Our target is ribonuclease Y from the Methanosarcinaceae, or possibly just one domain of it. The site combines several helices with the loops between them, and offers a mix of charged side chains, hydrophobic patches and exposed backbone.

Here is the target sequence: MISREKALQILKEEGCEEKVIAHCCVVSEVAVCLARKNIEAGRDVNVEFVEIGGLLHDLGRARSHGMDHAVIGAELAQKYNLDDAILKIIKKHIGAGLTPEEANYFGLPADDYMPRTWEEKIVAHADNIVKGDEVISLKKRLKILKERGVDKESRKRVKELAHEVDFETSDEMDDRIKDKSPVFIKK

We compare a series of variants of this 69-residue minibinder: SREEKRDKFRKLLLYYMWRGKGNFEEYKELFREKYPDVFSDNDIDVLLEAYEEAKKFMKMFEGLSGYDQ

Predicted starting complex, target first:
Amino acid sequence: MISREKALQILKEEGCEEKVIAHCCVVSEVAVCLARKNIEAGRDVNVEFVEIGGLLHDLGRARSHGMDHAVIGAELAQKYNLDDAILKIIKKHIGAGLTPEEANYFGLPADDYMPRTWEEKIVAHADNIVKGDEVISLKKRLKILKERGVDKESRKRVKELAHEVDFETSDEMDDRIKDKSPVFIKK
Amino acid sequence: SREEKRDKFRKLLLYYMWRGKGNFEEYKELFREKYPDVFSDNDIDVLLEAYEEAKKFMKMFEGLSGYDQ
Repeated sequence: MISREKALQILKEEGCEEKVIAHCCVVSEVAVCLARKNIEAGRDVNVEFVEIGGLLHDLGRARSHGMDHAVIGAELAQKYNLDDAILKIIKKHIGAGLTPEEANYFGLPADDYMPRTWEEKIVAHADNIVKGDEVISLKKRLKILKERGVDKESRKRVKELAHEVDFETSDEMDDRIKDKSPVFIKK
Repeated sequence: SREEKRDKFRKLLLYYMWRGKGNFEEYKELFREKYPDVFSDNDIDVLLEAYEEAKKFMKMFEGLSGYDQ
């Protein structure tokens, strides 16, 4: 397993912008917090895969900011001898995953883009509750999706993913997510 | 069919639009140059439809991305 420092070096080496790197760090921190709570709930979660997968999830933004950045990121990561579990975390992190119909509509290669493992689900959800380098509530993310015209079924999958891996997703959860802001994490 | 052309044009447009900025006139000239086997001036209305679909999708995708700036 590569170190956190090596993962950050990979992002820099491939040419990710500093804003992308900052975003990845916040997602990784949120994802690790979620992973530990999922372990406390009795789930078998590899925290190292979550941490490194979170750090590397947007590696493909060194090449593209389009929908294909997840595929590109997984391809770039292959040259670093990473566990396949990490490559799948990167590939599957968009929203709550992409259905085969969605992937085909957007011109992505035929593949499985649905999170299935706890690690894959946790990183995808962590990404959904981080906007830039700030933690946001699930409610705010869902409002953004609706305002941007994301269809009801895709928004439902994002909500269901959150409820699956983030046990405090509710009106109470929105308040508790604010307590996990980057400011609190630094402390 | 017209639907098949629109689908193909949308996928091609998304590839370029995600990698750079452009307006419809620029993409029209790009299609004339790069894709003369599938695109002619008779297809400009279909290309415009695909372009507007691609723009709408790009806005939706920004919302699905946590990086969303």

The binder meets the site with its first helix, its third helix and the loop at its tail. Every structure and binding effect that follows is a prediction, with no measurement behind it.

## Design 1: positions 57 and 59

We begin with isoleucine in place of Phe57 and tyrosine in place of Lys59, and the result is expected to be a stronger binder. Both sit in the third helix. Ile57 keeps the target's Phe106 as a neighbour and trades its Met67 for Tyr105. Tyr59 lies against target Arg148, as the lysine did, and adds a backbone hydrogen bond to it. Removing a positive charge beside an arginine may help, but we cannot credit either swap alone. This becomes the working design.

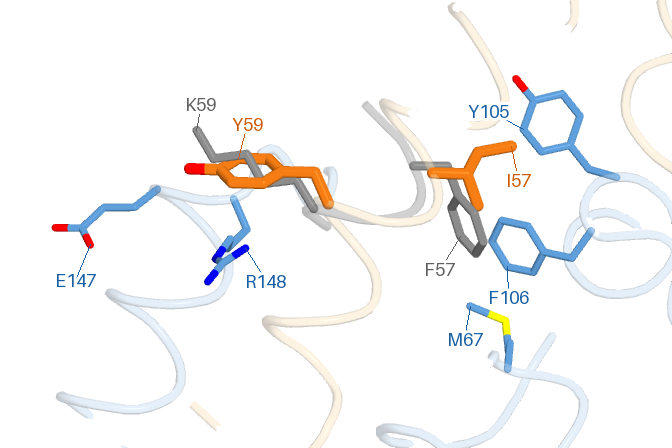
Isoleucine in place of Phe57 and tyrosine in place of Lys59, with old side chains gray, new ones orange, and target residues including Tyr105, Phe106 and Arg148 blue. Here and below, any dashes link polar atoms that lie close in one sampled model; some don't hold up in repeat predictions, and the text doesn't count them.

## Design 2: positions 62 and 63

With glutamine in place of Glu62 and leucine in place of Gly63, we expect a weaker binder. Leu63 keeps the backbone hydrogen bond to target Arg141 and reaches the target's Ile144 and Arg148. Neutral Gln62, however, loses the salt bridge to that same Arg148, which may outweigh the added packing. Neither swap stays.

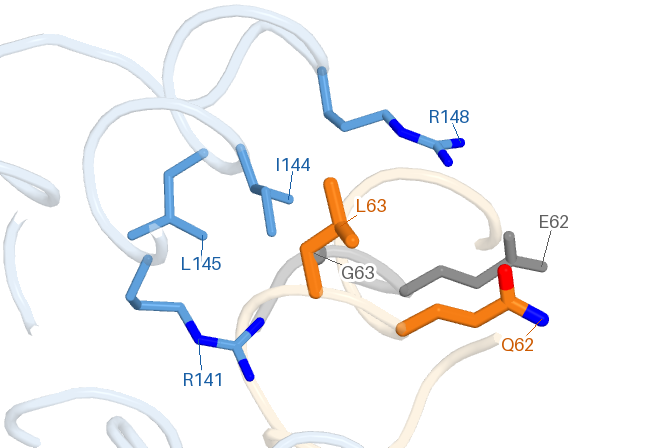
Glutamine in place of Glu62 and leucine in place of Gly63, beside target Arg141, Ile144 and Arg148.

## Design 3: positions 10 and 59

Glutamate in place of Arg10, together with threonine in place of Tyr59, is expected to weaken binding. In the first helix, Arg10 rests on target Tyr105 and hydrogen-bonds to its backbone, while glutamate finds no lasting partner. Thr59 still touches target Arg148 but drops the hydrogen bond, and the binder's Glu62 loses its salt bridge. Either swap could be responsible, and both are set aside.

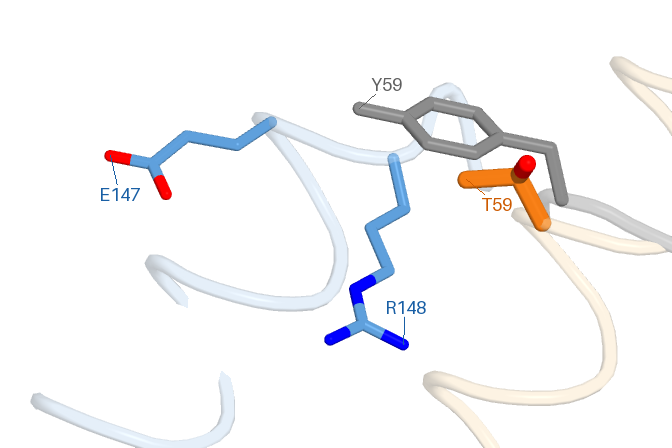
Threonine in place of Tyr59, near target Glu147 and Arg148.

## Design 4: position 19

Threonine in place of Arg19 is expected to bind about as well as the working design. The first helix gives up a salt bridge to target Asp68, and the threonine settles against target Ser64, perhaps in compensation. We keep the arginine.

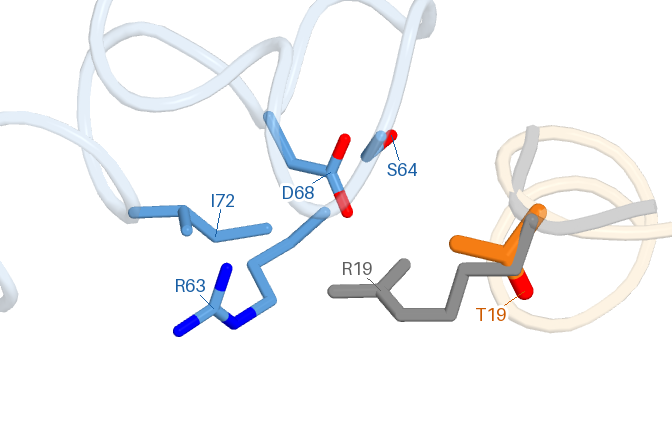
Threonine in place of Arg19, with target Ser64 and Asp68.

## Design 5: positions 10 and 61

Next come tyrosine in place of Arg10 and isoleucine in place of Phe61, giving what is expected to be a weaker binder. Tyr10 still leans on target Tyr105, without the hydrogen bond. The ring of Phe61 spans the target's Gly66, Met67, His69 and Ile94, whereas the smaller isoleucine reaches only Met67. Both losses plausibly matter, and the working design stands.

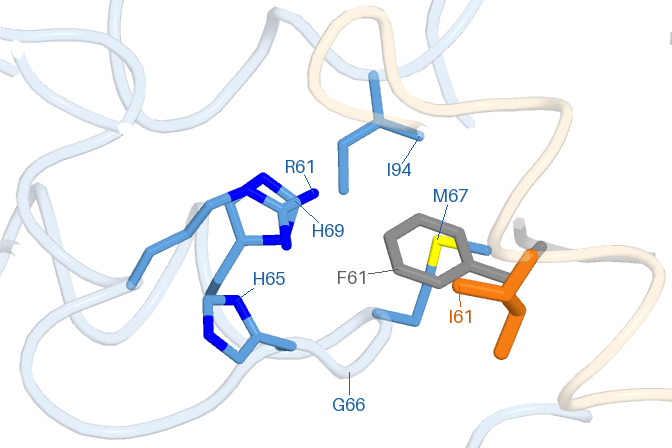
Isoleucine in place of Phe61, among target Gly66, Met67, His69 and Ile94.

## Design 6: position 69

With tyrosine in place of Gln69, expected binding is essentially unchanged. At the tip of the tail, the glutamine only grazes target Lys131, while tyrosine lies against target Lys19 and Gly132. Contacts at a chain end may be too mobile to add much. Gln69 remains.

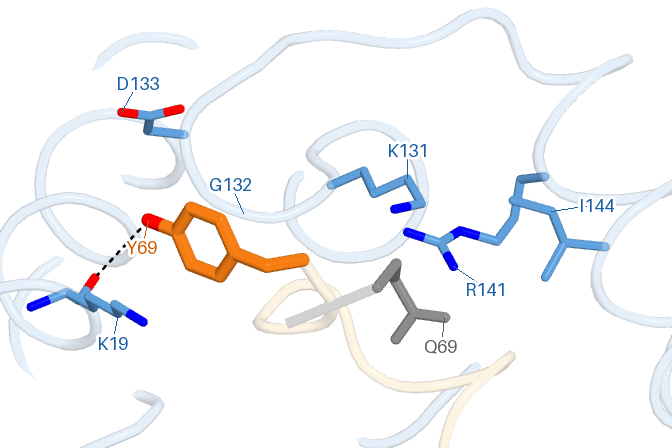
Tyrosine in place of Gln69, near target Lys19, Lys131 and Gly132.

## Design 7: position 67

Serine in place of Tyr67 is expected to make a stronger binder. This tail tyrosine hydrogen-bonds to target Glu17 and spreads over the target's Lys19, Val20, His23, Arg61 and His65. Serine keeps the His23 contact and forms hydrogen bonds to target Asp58 and Arg61. A small hydroxyl side chain seems to suit this charged spot better than a bulky ring. Ser67 joins the working design.

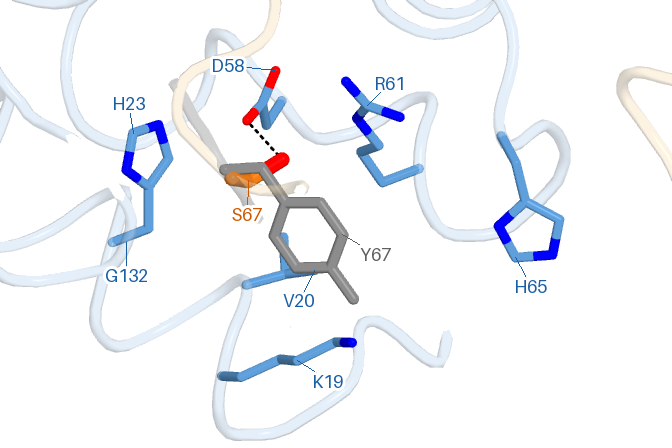
Serine in place of Tyr67, with target His23, Asp58 and Arg61.

## Design 8: position 18

Now consider glycine in place of Trp18, which is expected to be a stronger binder. From the first helix, tryptophan covers the target's Gly66, Met67, Asp68 and Phe106. Glycine surrenders that packing, keeps a backbone-to-backbone hydrogen bond with target His65, and adds bonds from its backbone to target Ser64 and His65. The binder's Met17 also bonds to His65, and its Met58 meets target Gly66. Removing the bulk may let the helix sit closer to this loop. We carry Gly18 forward.

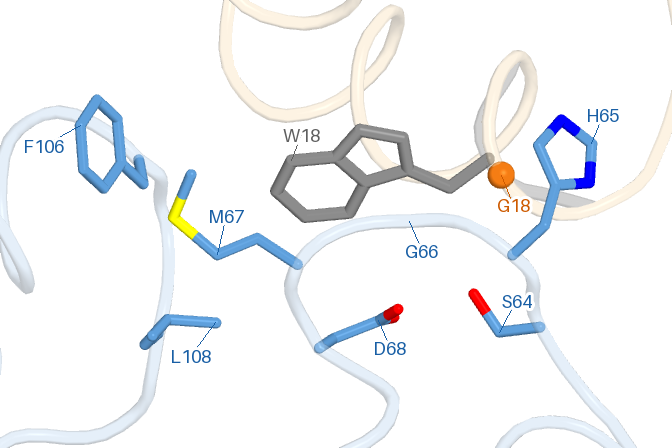
Glycine in place of Trp18, beside target Ser64, His65, Met67 and Phe106.

## Design 9: position 60

Isoleucine in place of Met60 gives a design expected to bind more weakly. Both side chains reach from the third helix to target Gly149 and Val150, so the contacts do not explain the difference. Methionine stays.

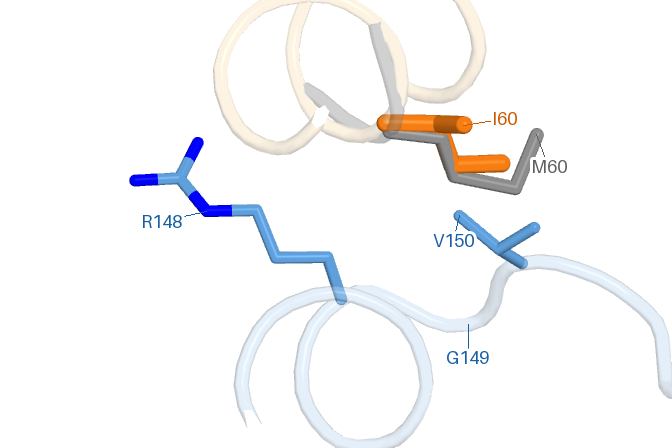
Isoleucine in place of Met60, next to target Gly149 and Val150.

## Design 10: position 14

With tyrosine in place of Leu14, we expect a far weaker binder. Leucine touches target Phe106, and tyrosine extends to the target's Met67 and Tyr105 as well. A helical turn away, the binder's Met17 and Gly18 lose their added hydrogen bonds. The larger ring may wedge the first helix out of position, and we retain leucine.

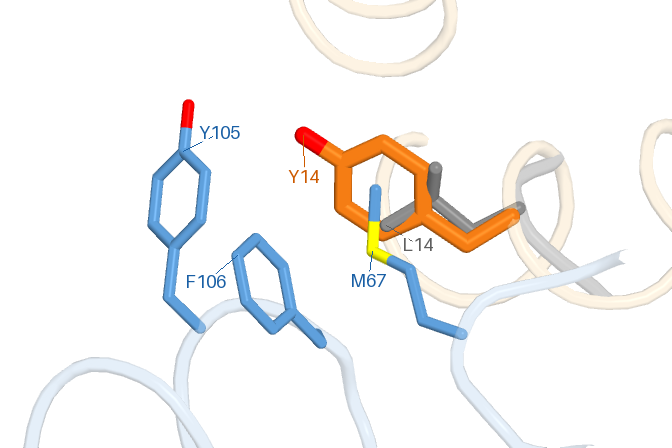
Tyrosine in place of Leu14, among target Met67, Tyr105 and Phe106.

## Design 11: position 58

Serine in place of Met58 is expected to be neither appreciably stronger nor weaker. The short side chain loses touch with target Gly66, and the added hydrogen bonds from binder Met17 and Gly18 disappear here too. Those bonds alone therefore seem unlikely to explain the gain with Gly18 or the drop with Tyr14. The working design keeps Met58.

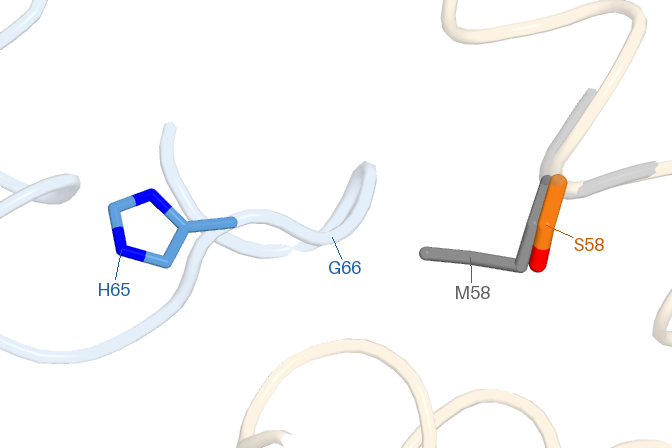
Serine in place of Met58, near target His65 and Gly66.

## Design 12: position 53

Tryptophan in place of Glu53 is expected to produce a much weaker binder. The glutamate, in the third helix, scarcely reaches target Tyr105, while tryptophan presses against it and forms a hydrogen bond. Meanwhile, the binder's Arg10 loses its hold on Tyr105, and its Lys11 loses a bond to the backbone of target Asn104. The new ring apparently displaces more useful contacts, and the swap is dropped.

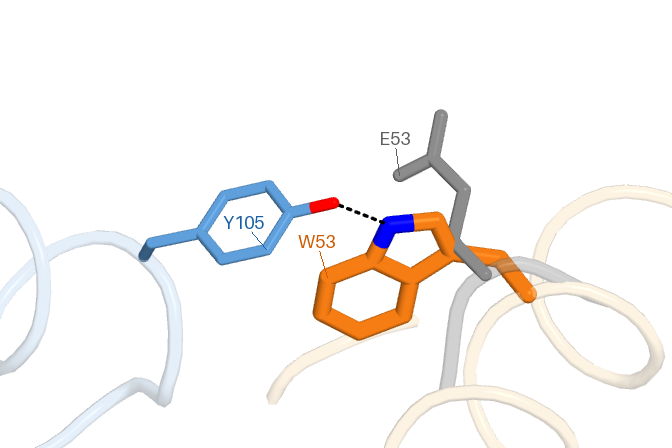
Tryptophan in place of Glu53, beside target Tyr105.

## Design 13: position 19

For serine in place of Arg19, the expectation is a weaker binder. The salt bridge to target Asp68 goes, with no stable contact to replace it. Threonine loses the same bridge without a clear penalty, possibly because its extra methyl group helps it rest on target Ser64. Arg19 stays.

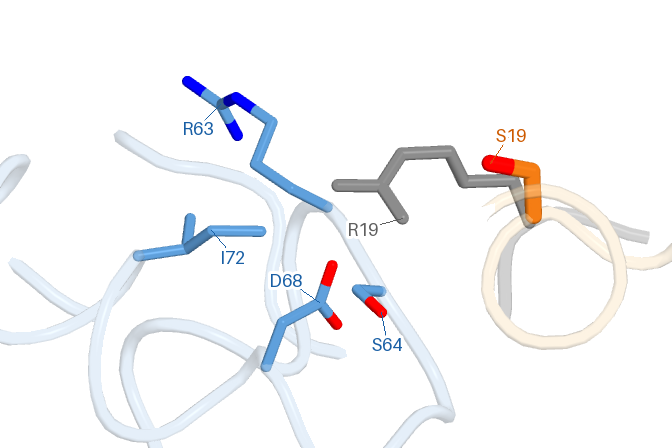
Serine in place of Arg19, with target Ser64 and Asp68.

## Design 14: positions 60 and 66

Pairing isoleucine in place of Met60 with tyrosine in place of the binder's Gly66 is expected to weaken binding. Position 60 keeps its neighbours. In the tail, Tyr66 preserves the backbone bond to target Gly132 and covers the target's Lys19, Val20, His23 and Arg61, but loses a hydrogen bond to His23. Since Ile60 is unfavorable by itself, the tyrosine's effect is uncertain. We take neither.

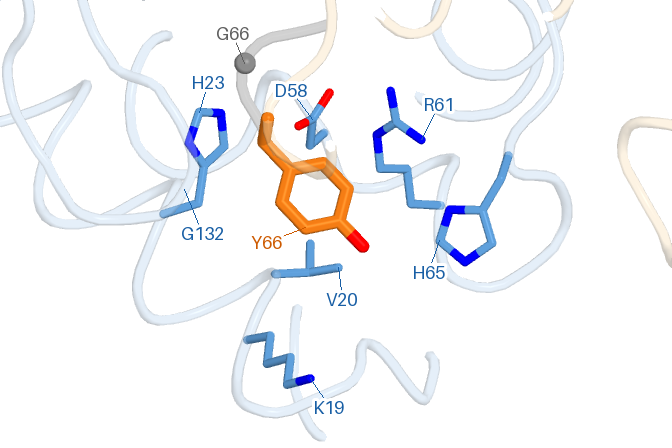
Tyrosine in place of binder Gly66, near target Lys19, His23, Arg61 and Gly132.

## Design 15: positions 60 and 64

A design with isoleucine in place of Met60 and phenylalanine in place of Leu64 is expected to be a weaker binder. Leu64 contacts target Leu145, and the ring adds target Gly95 and Val150. That wider reach does not appear to offset Ile60, although we cannot judge phenylalanine separately. The working design is unchanged.

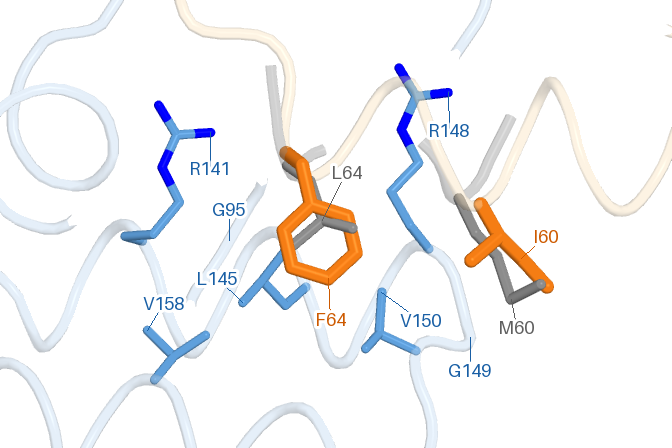
Isoleucine in place of Met60 and phenylalanine in place of Leu64, with target Gly95, Leu145 and Val150.

## What this target wants

The best of the series is design 8, which carries Gly18, Ile57, Tyr59 and Ser67. Its modelled interface is confident, and it is expected to be a far stronger binder than the start.

Here is its sequence: SREEKRDKFRKLLLYYMGRGKGNFEEYKELFREKYPDVFSDNDIDVLLEAYEEAKKIMYMFEGLSGSDQ

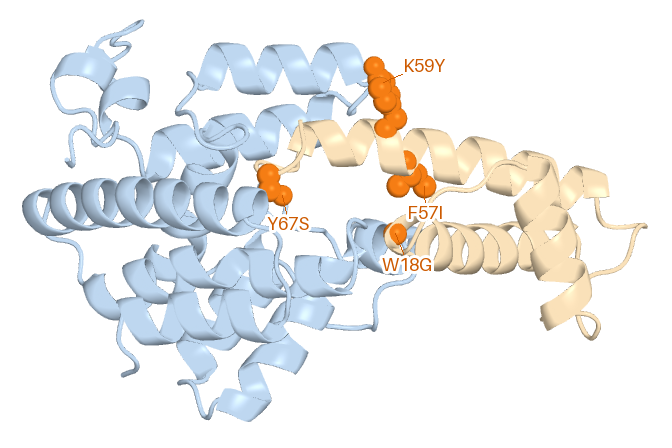
The whole final complex, with the target pale blue, the binder pale orange and side chains that differ from the start as orange spheres.

In the binder's first helix, the predictions favor Arg10 and Lys11 bonding to the target backbone at Tyr105 and Asn104, a modest leucine at 14, and glycine at 18. Position 19 does best with a side chain that finds a partner, either arginine or threonine.

In the third helix, they favor Ile57 and Tyr59 as a pair, and methionine over isoleucine at 60. The best design also keeps an aromatic Phe61, a hydrophobic Leu64 and an acidic Glu62 facing target Arg148, though none of these is varied alone. In the tail, a small polar residue at 67 suits target Asp58 and Arg61.

Above all, the predictions argue against large rings at binder positions 14 and 53, where added contact with the target seems to come at the expense of how the first helix sits.